Engineer: The surface this nanobody covers is mostly helical, with hydrophobic side chains among polar and charged ones. It belongs to a peptidase M15C domain-containing protein from a Xanthomonadales bacterium.

The target sequence is MTLRQKQSKFASMTALLIQVAYEQGYEMTIGDVWARSGHIRGSFHYKKLAIDLNLFKNGKYLKGTKAHELLGLFWESIGGTWGGRWQDGNHYSYGE

The starting nanobody is EVQLVESGGGLVQAGGSLRLSCVASGITSSNVDEAWYRQPPGNERDWVATIFLGLPFYADSVKGRFTVSRDNAKNTLYLQMNSLEPEDTATYYCWDIQRKIWGQGTLVTVSS

Numbering runs sequentially along each chain, without an antibody scheme. How do the two meet?

Analyst: All structures and binding effects here are model predictions, and none is an experimental measurement. The binder's CDR2 and framework Trp47 cover the target's Leu16, Val20, Leu70, Leu73, Phe74 and Ile78. Binder residues Tyr37, Trp47 and Thr50 hydrogen-bond to the backbone around target Ser77, and CDR3 reaches target Leu73, Glu76 and Ser77. Each variant is compared with the template, the best design so far.

Engineer: The binder's Phe57, in CDR2, rests against target Val20 and Phe74. What does Phe57Leu do?

Analyst: It is computed to be unfavorable, and no reliable binding pose emerges. Leucine is still hydrophobic, but probably cannot cover the same area as the ring.

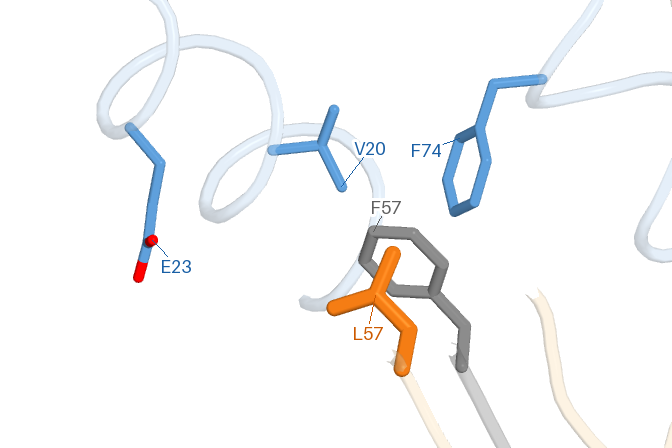
Phe57Leu near Val20, Glu23 and Phe74, with the old side chain gray, the new one orange and target residues blue. These views use one predicted model apiece and draw its polar contacts as dashes; the text goes by what most predictions agree on, which may be fewer bonds.

Engineer: What about Phe57Leu with Ile97Leu? Ile97, in CDR3, contacts target Leu73 and Ser77.

Analyst: The pair is computed to be strongly unfavorable, again with an uncertain pose. It fares worse than Phe57Leu alone, suggesting that the branching of isoleucine matters at 97.

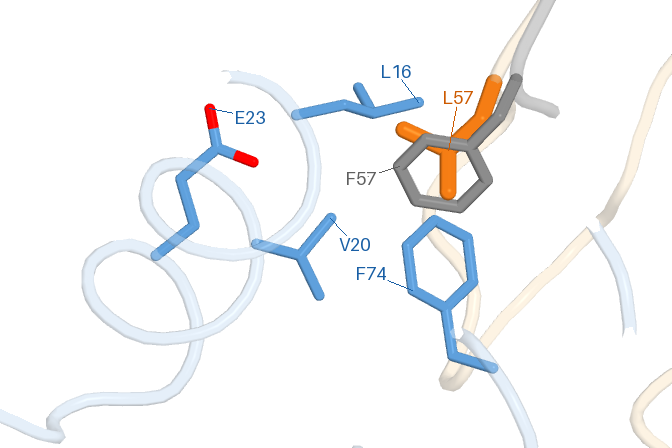
Phe57Leu beside target Leu16, Val20, Glu23 and Phe74.

Engineer: And Thr50Ser with Ile97Pro? Thr50, in CDR2, bonds to the backbone of target Ser77, which Ile97 also touches.

Analyst: Together they are computed to be unfavorable, and the binder cannot be placed with confidence. Proline might distort CDR3, but the two effects are not separable here.

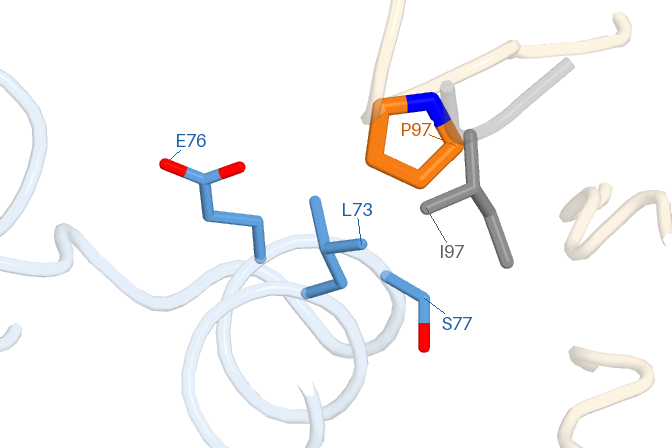
Ile97Pro with target Leu73, Glu76 and Ser77.

Engineer: Suppose Ile97Ser alone replaces that contact with target Leu73 and Ser77.

Analyst: That is computed to be strongly unfavorable, with no dependable pose. A small polar side chain presumably leaves the target's leucine poorly covered.

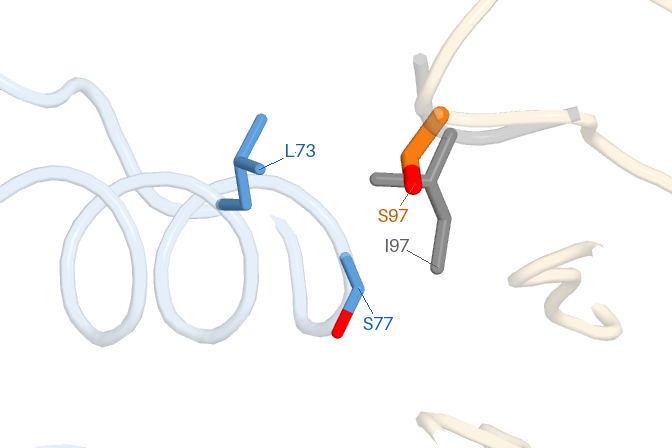
Ile97Ser laid onto the template's pose, near target Leu73 and Ser77.

Engineer: Take Thr50Tyr with Lys100Ser. Thr50 has its bond to target Ser77, while CDR3's Lys100 pairs with target Glu76 and lies near the like-charged Arg85.

Analyst: This variant is computed to be strongly unfavorable, and its pose is unresolved. Crowding by tyrosine and removal of the salt bridge could each contribute.

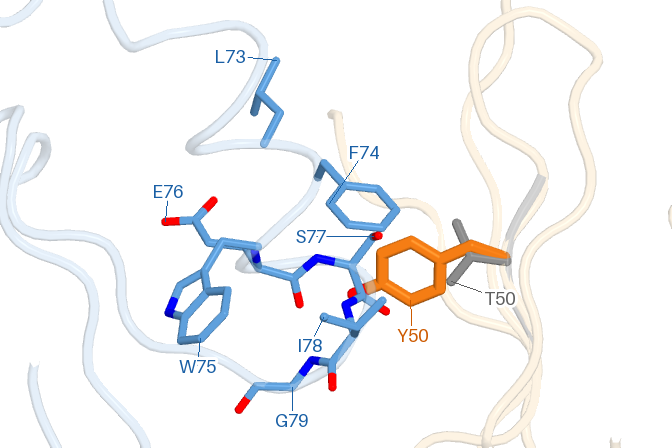
Thr50Tyr laid onto the template's pose, beside target Leu73 through Gly79.

Engineer: How about Leu55Arg with Gln98His? Leu55, in CDR2, has no consistent contact, and Gln98, in CDR3, only grazes target Leu73.

Analyst: The combination is computed to be favorable and becomes the template. Arg55 forms a salt bridge with target Glu23, and His98 packs against Leu73. Two underused positions now engage the target, though either might account for the gain.

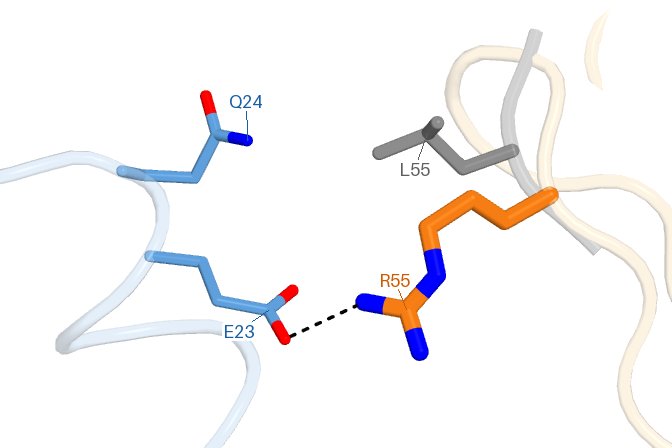
Leu55Arg with target Glu23 and Gln24.

Engineer: Phe52, in CDR2, lies on target Leu70, Leu73 and Phe74. What happens with Phe52Ile?

Analyst: It is computed to be strongly favorable, and the template now carries it. Isoleucine touches the same three residues, but the binder shifts. Its Trp47 gains packing on target Leu16 and Phe74, and its Thr50 bonds to Ser77 itself instead of the backbone. Backbone bonds from binder Tyr37 to Glu76 and Trp47 to Ser77 are lost. The compact, branched side chain seems to let the whole face seat better.

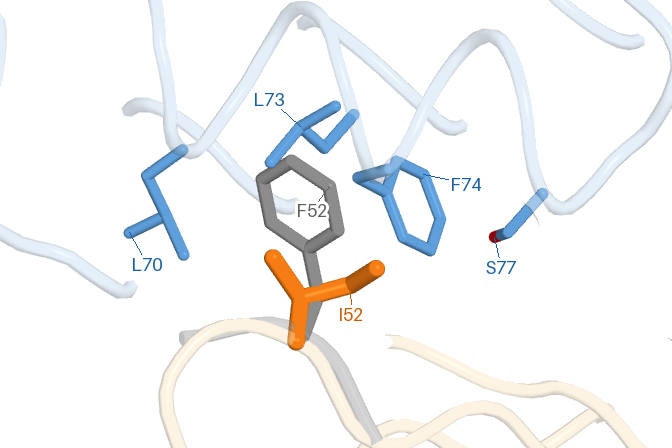
Phe52Ile, with the old binder laid onto the new pose, against target Leu70, Leu73, Phe74 and Ser77.

Engineer: What of Thr50His with Phe57Met? Thr50 now bonds to and packs against target Ser77, and Phe57 spans target Val20, Gln24, Leu70 and Phe74.

Analyst: They are computed to be strongly unfavorable, leaving no trustworthy pose. Histidine may be too bulky, or methionine too flexible to replace the ring.

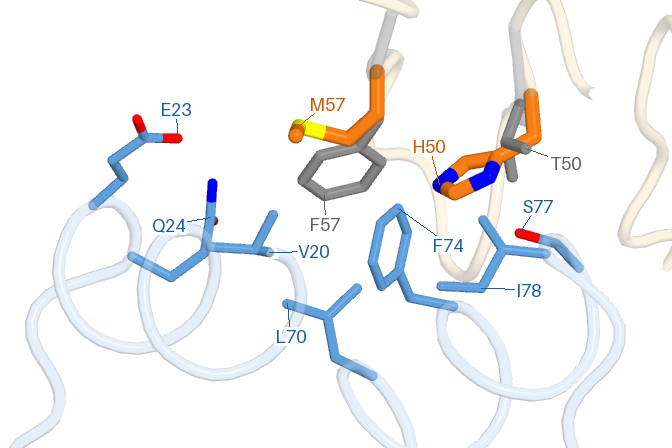
Phe57Met and Thr50His laid onto the template's pose, among target Val20, Glu23, Gln24, Leu70, Phe74, Ser77 and Ile78.

Engineer: And Thr50Ser on its own, at that same contact with target Ser77?

Analyst: This mutation is computed to be favorable and joins the template. Serine keeps the hydrogen bond, and binder Leu53 gains contact with target Leu73. Dropping a methyl group may ease a tight fit. Its earlier pairing with Ile97Pro, on a different template, gave no sign of this.

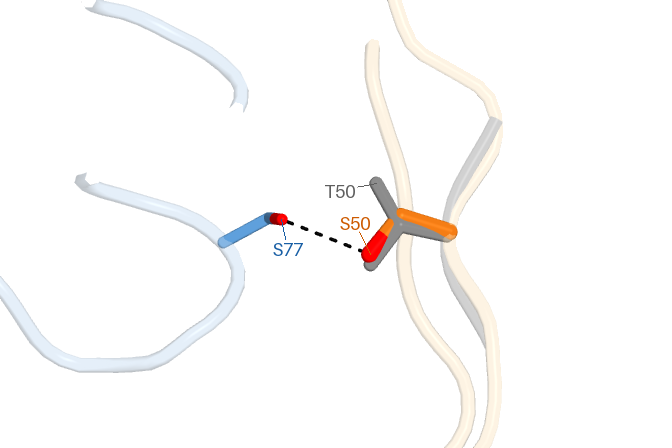
Thr50Ser beside target Ser77.

Engineer: Consider Ser50Thr with His98Tyr. Ser50 bonds to target Ser77, while His98 packs on target Leu73 and hydrogen-bonds to Arg85.

Analyst: The result is computed to be strongly unfavorable. Thr50 presses against Phe74 and Ser77 without the hydrogen bond, and Tyr98 merely packs on Arg85. Binder Tyr37 also loses its bond to the target's Gly79 backbone. Those lost bonds may explain the decline, but the share of each mutation is unclear.

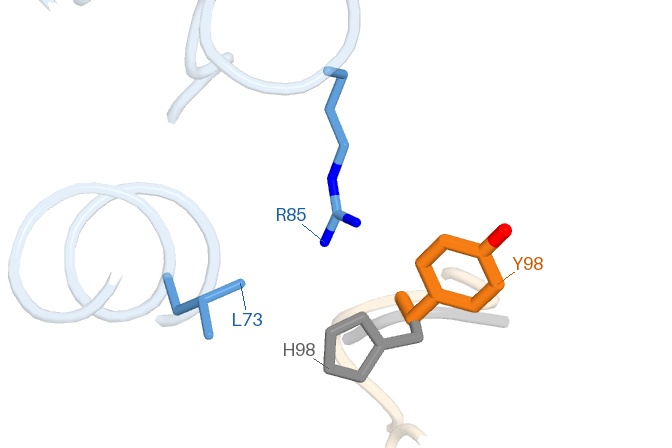
His98Tyr with target Leu73 and Arg85.

Engineer: What about Asp33Ser with Ile52Pro? Asp33, in CDR1, just brushes target Leu73, and Ile52 contacts Leu70, Leu73, Phe74 and Ser77.

Analyst: That pair is computed to be unfavorable. Ser33 makes no lasting contact, and Pro52 keeps the three hydrophobic partners but misses Ser77. Binder Tyr37 loses its bond to Gly79, and His98 leaves Leu73. The interface appears to loosen, through either mutation or both.

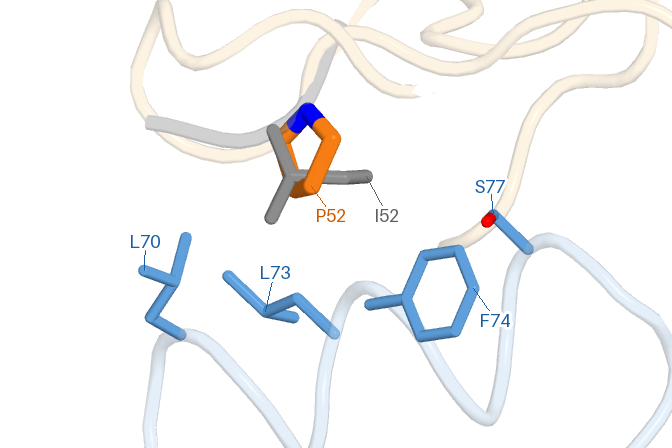
Ile52Pro against target Leu70, Leu73, Phe74 and Ser77.

Engineer: Ile52 has those four target partners. How does Ile52Phe fare in this template?

Analyst: Restoring the ring is computed to be strongly unfavorable. It still covers Leu70, Leu73 and Phe74, but the pose moves. Binder Tyr37 gains contacts with target Glu76 and Gly79, and binder Leu53 trades Glu69 for Gln24. Meanwhile Trp47 comes off target Phe74 and Ser50 loses its bond to Ser77. This supports the idea that position 52 sets how the binder sits.

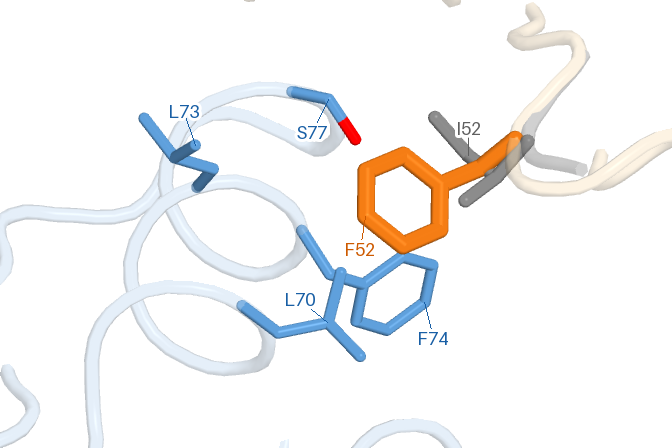
Ile52Phe, with the old binder laid onto the new pose, near target Leu70, Leu73, Phe74 and Ser77.

Engineer: Ile97 now lies against target Glu76 and Ser77. What does Ile97Tyr do?

Analyst: It is computed to be unfavorable. Tyrosine keeps both partners and adds Leu73, but the binder's His98 loses that same leucine. The larger ring may simply displace a useful neighbor.

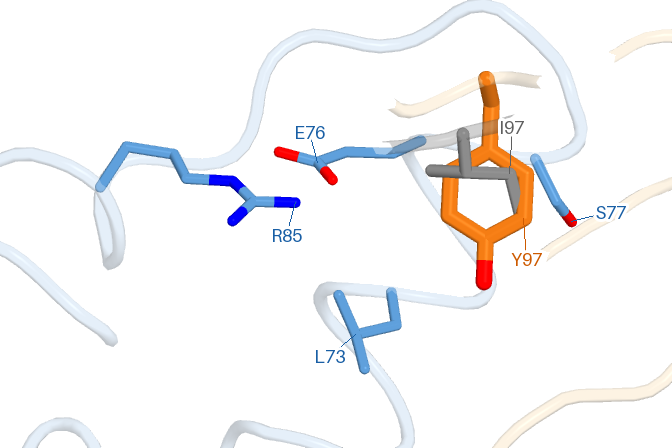
Ile97Tyr with target Leu73, Glu76, Ser77 and Arg85.

Engineer: And Asp33Lys, where the aspartate hardly reaches target Leu73?

Analyst: The charge reversal is computed to be unfavorable. Lys33 packs on Leu73, and binder Lys63 gains a salt bridge with target Glu23, yet His98 again loses Leu73. Competition for that leucine is a plausible cause, so extra contacts need not mean better predicted binding.

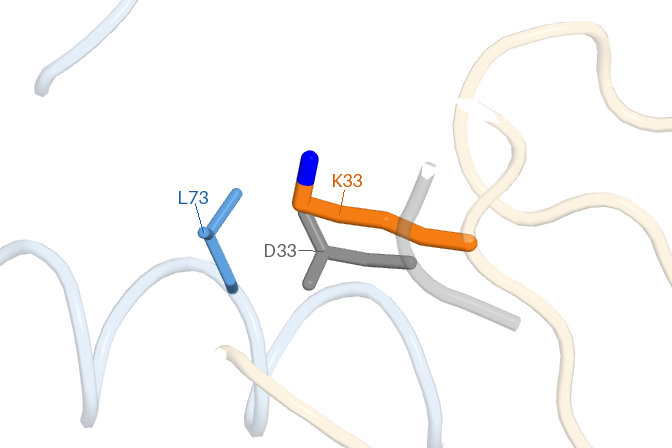
Asp33Lys beside target Leu73.

Engineer: What about Ile52Met, at the site touching target Leu70, Leu73, Phe74 and Ser77?

Analyst: Methionine there is computed to be strongly unfavorable. It misses Leu70 and retains the other three. One lost contact hardly explains so large an effect, but the site seems to need isoleucine's shape as well as its hydrophobicity.

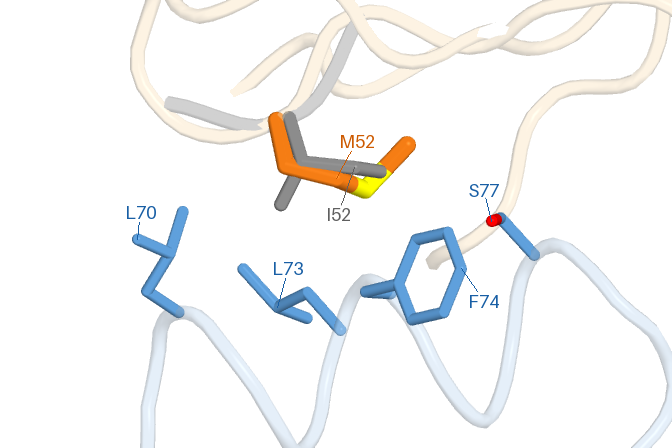
Ile52Met among target Leu70, Leu73, Phe74 and Ser77.

Engineer: Ser50 hydrogen-bonds to target Ser77. How does Ser50Asn compare?

Analyst: It is computed to be unfavorable, although asparagine keeps the bond and adds packing on Ser77. As with threonine, the extra bulk is probably hard to accommodate.

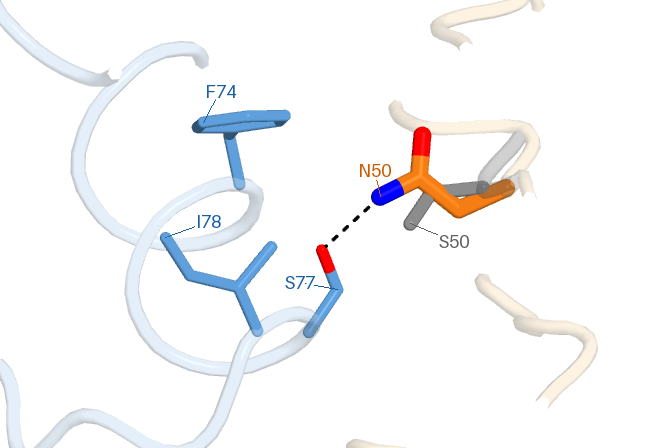
Ser50Asn near target Phe74, Ser77 and Ile78.

Engineer: Leu53, in CDR2, covers target Glu69, Leu70 and Leu73. What follows from Leu53Pro?

Analyst: The mutation is computed to be unfavorable. Proline only skims Leu70, and the binder's Ile52 and Phe57 both lose that residue too. Its short reach and constrained backbone likely pull the loop away from the patch.

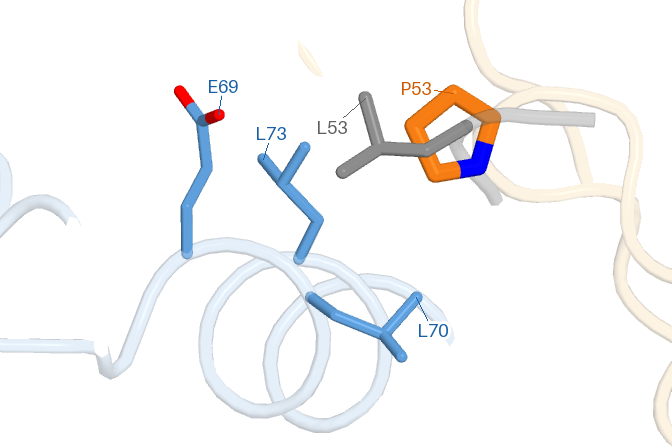
Leu53Pro with target Glu69, Leu70 and Leu73.

Engineer: In this template, Arg55 hydrogen-bonds to target Gln24 and packs on Leu70. What about Arg55Trp?

Analyst: It is computed to be about neutral, so arginine stays. Tryptophan packs against both residues, perhaps making up for the lost hydrogen bond. A positive charge does not appear essential here.

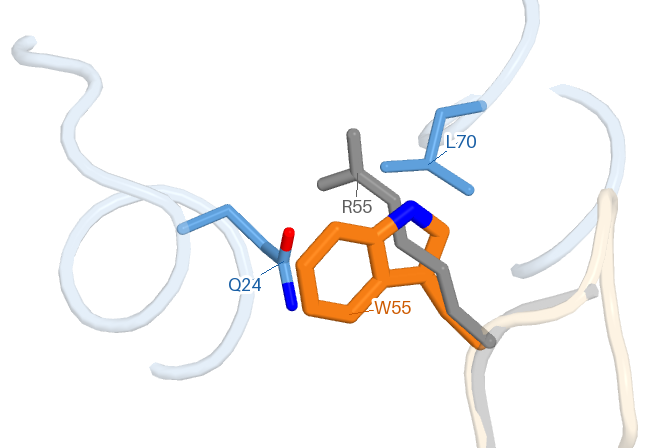
Arg55Trp beside target Gln24 and Leu70.

Engineer: Which design comes out best overall?

Analyst: The one carrying Thr50Ser, Phe52Ile, Leu55Arg and Gln98His. It is computed to be strongly favorable relative to the start, with a confidently modelled interface.

Its sequence is EVQLVESGGGLVQAGGSLRLSCVASGITSSNVDEAWYRQPPGNERDWVASIILGRPFYADSVKGRFTVSRDNAKNTLYLQMNSLEPEDTATYYCWDIHRKIWGQGTLVTVSS

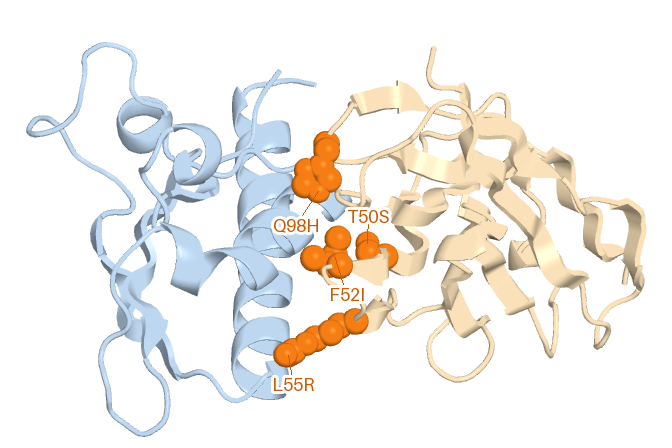
The final complex, with the target pale blue, the binder pale orange and side chains that differ from the start as orange spheres.

Engineer: So what does this target want from a binder?

Analyst: The predictions favor a closely fitted hydrophobic cover for target Leu70, Leu73 and Phe74. On the binder, that means a compact, branched isoleucine at 52, leucine at 53 and an aromatic ring at 57 that also reaches target Val20. Framework Trp47 extends the cover to target Leu16 and Ile78, while Tyr37 bonds to the backbone of target Ser77 and Gly79, though neither binder residue is varied here.

Around that core, they favor a small hydrogen-bonding serine at 50 facing target Ser77, isoleucine at 97, and histidine at 98 between target Leu73 and Arg85. Position 55 accepts arginine or tryptophan, both long enough to reach target Gln24 and Leu70. The changes to avoid are added bulk at 50, phenylalanine or methionine at 52, proline at 53, loss of the ring at 57, serine at 97, and side chains at 33 or 97 that compete with His98 for the target's Leu73.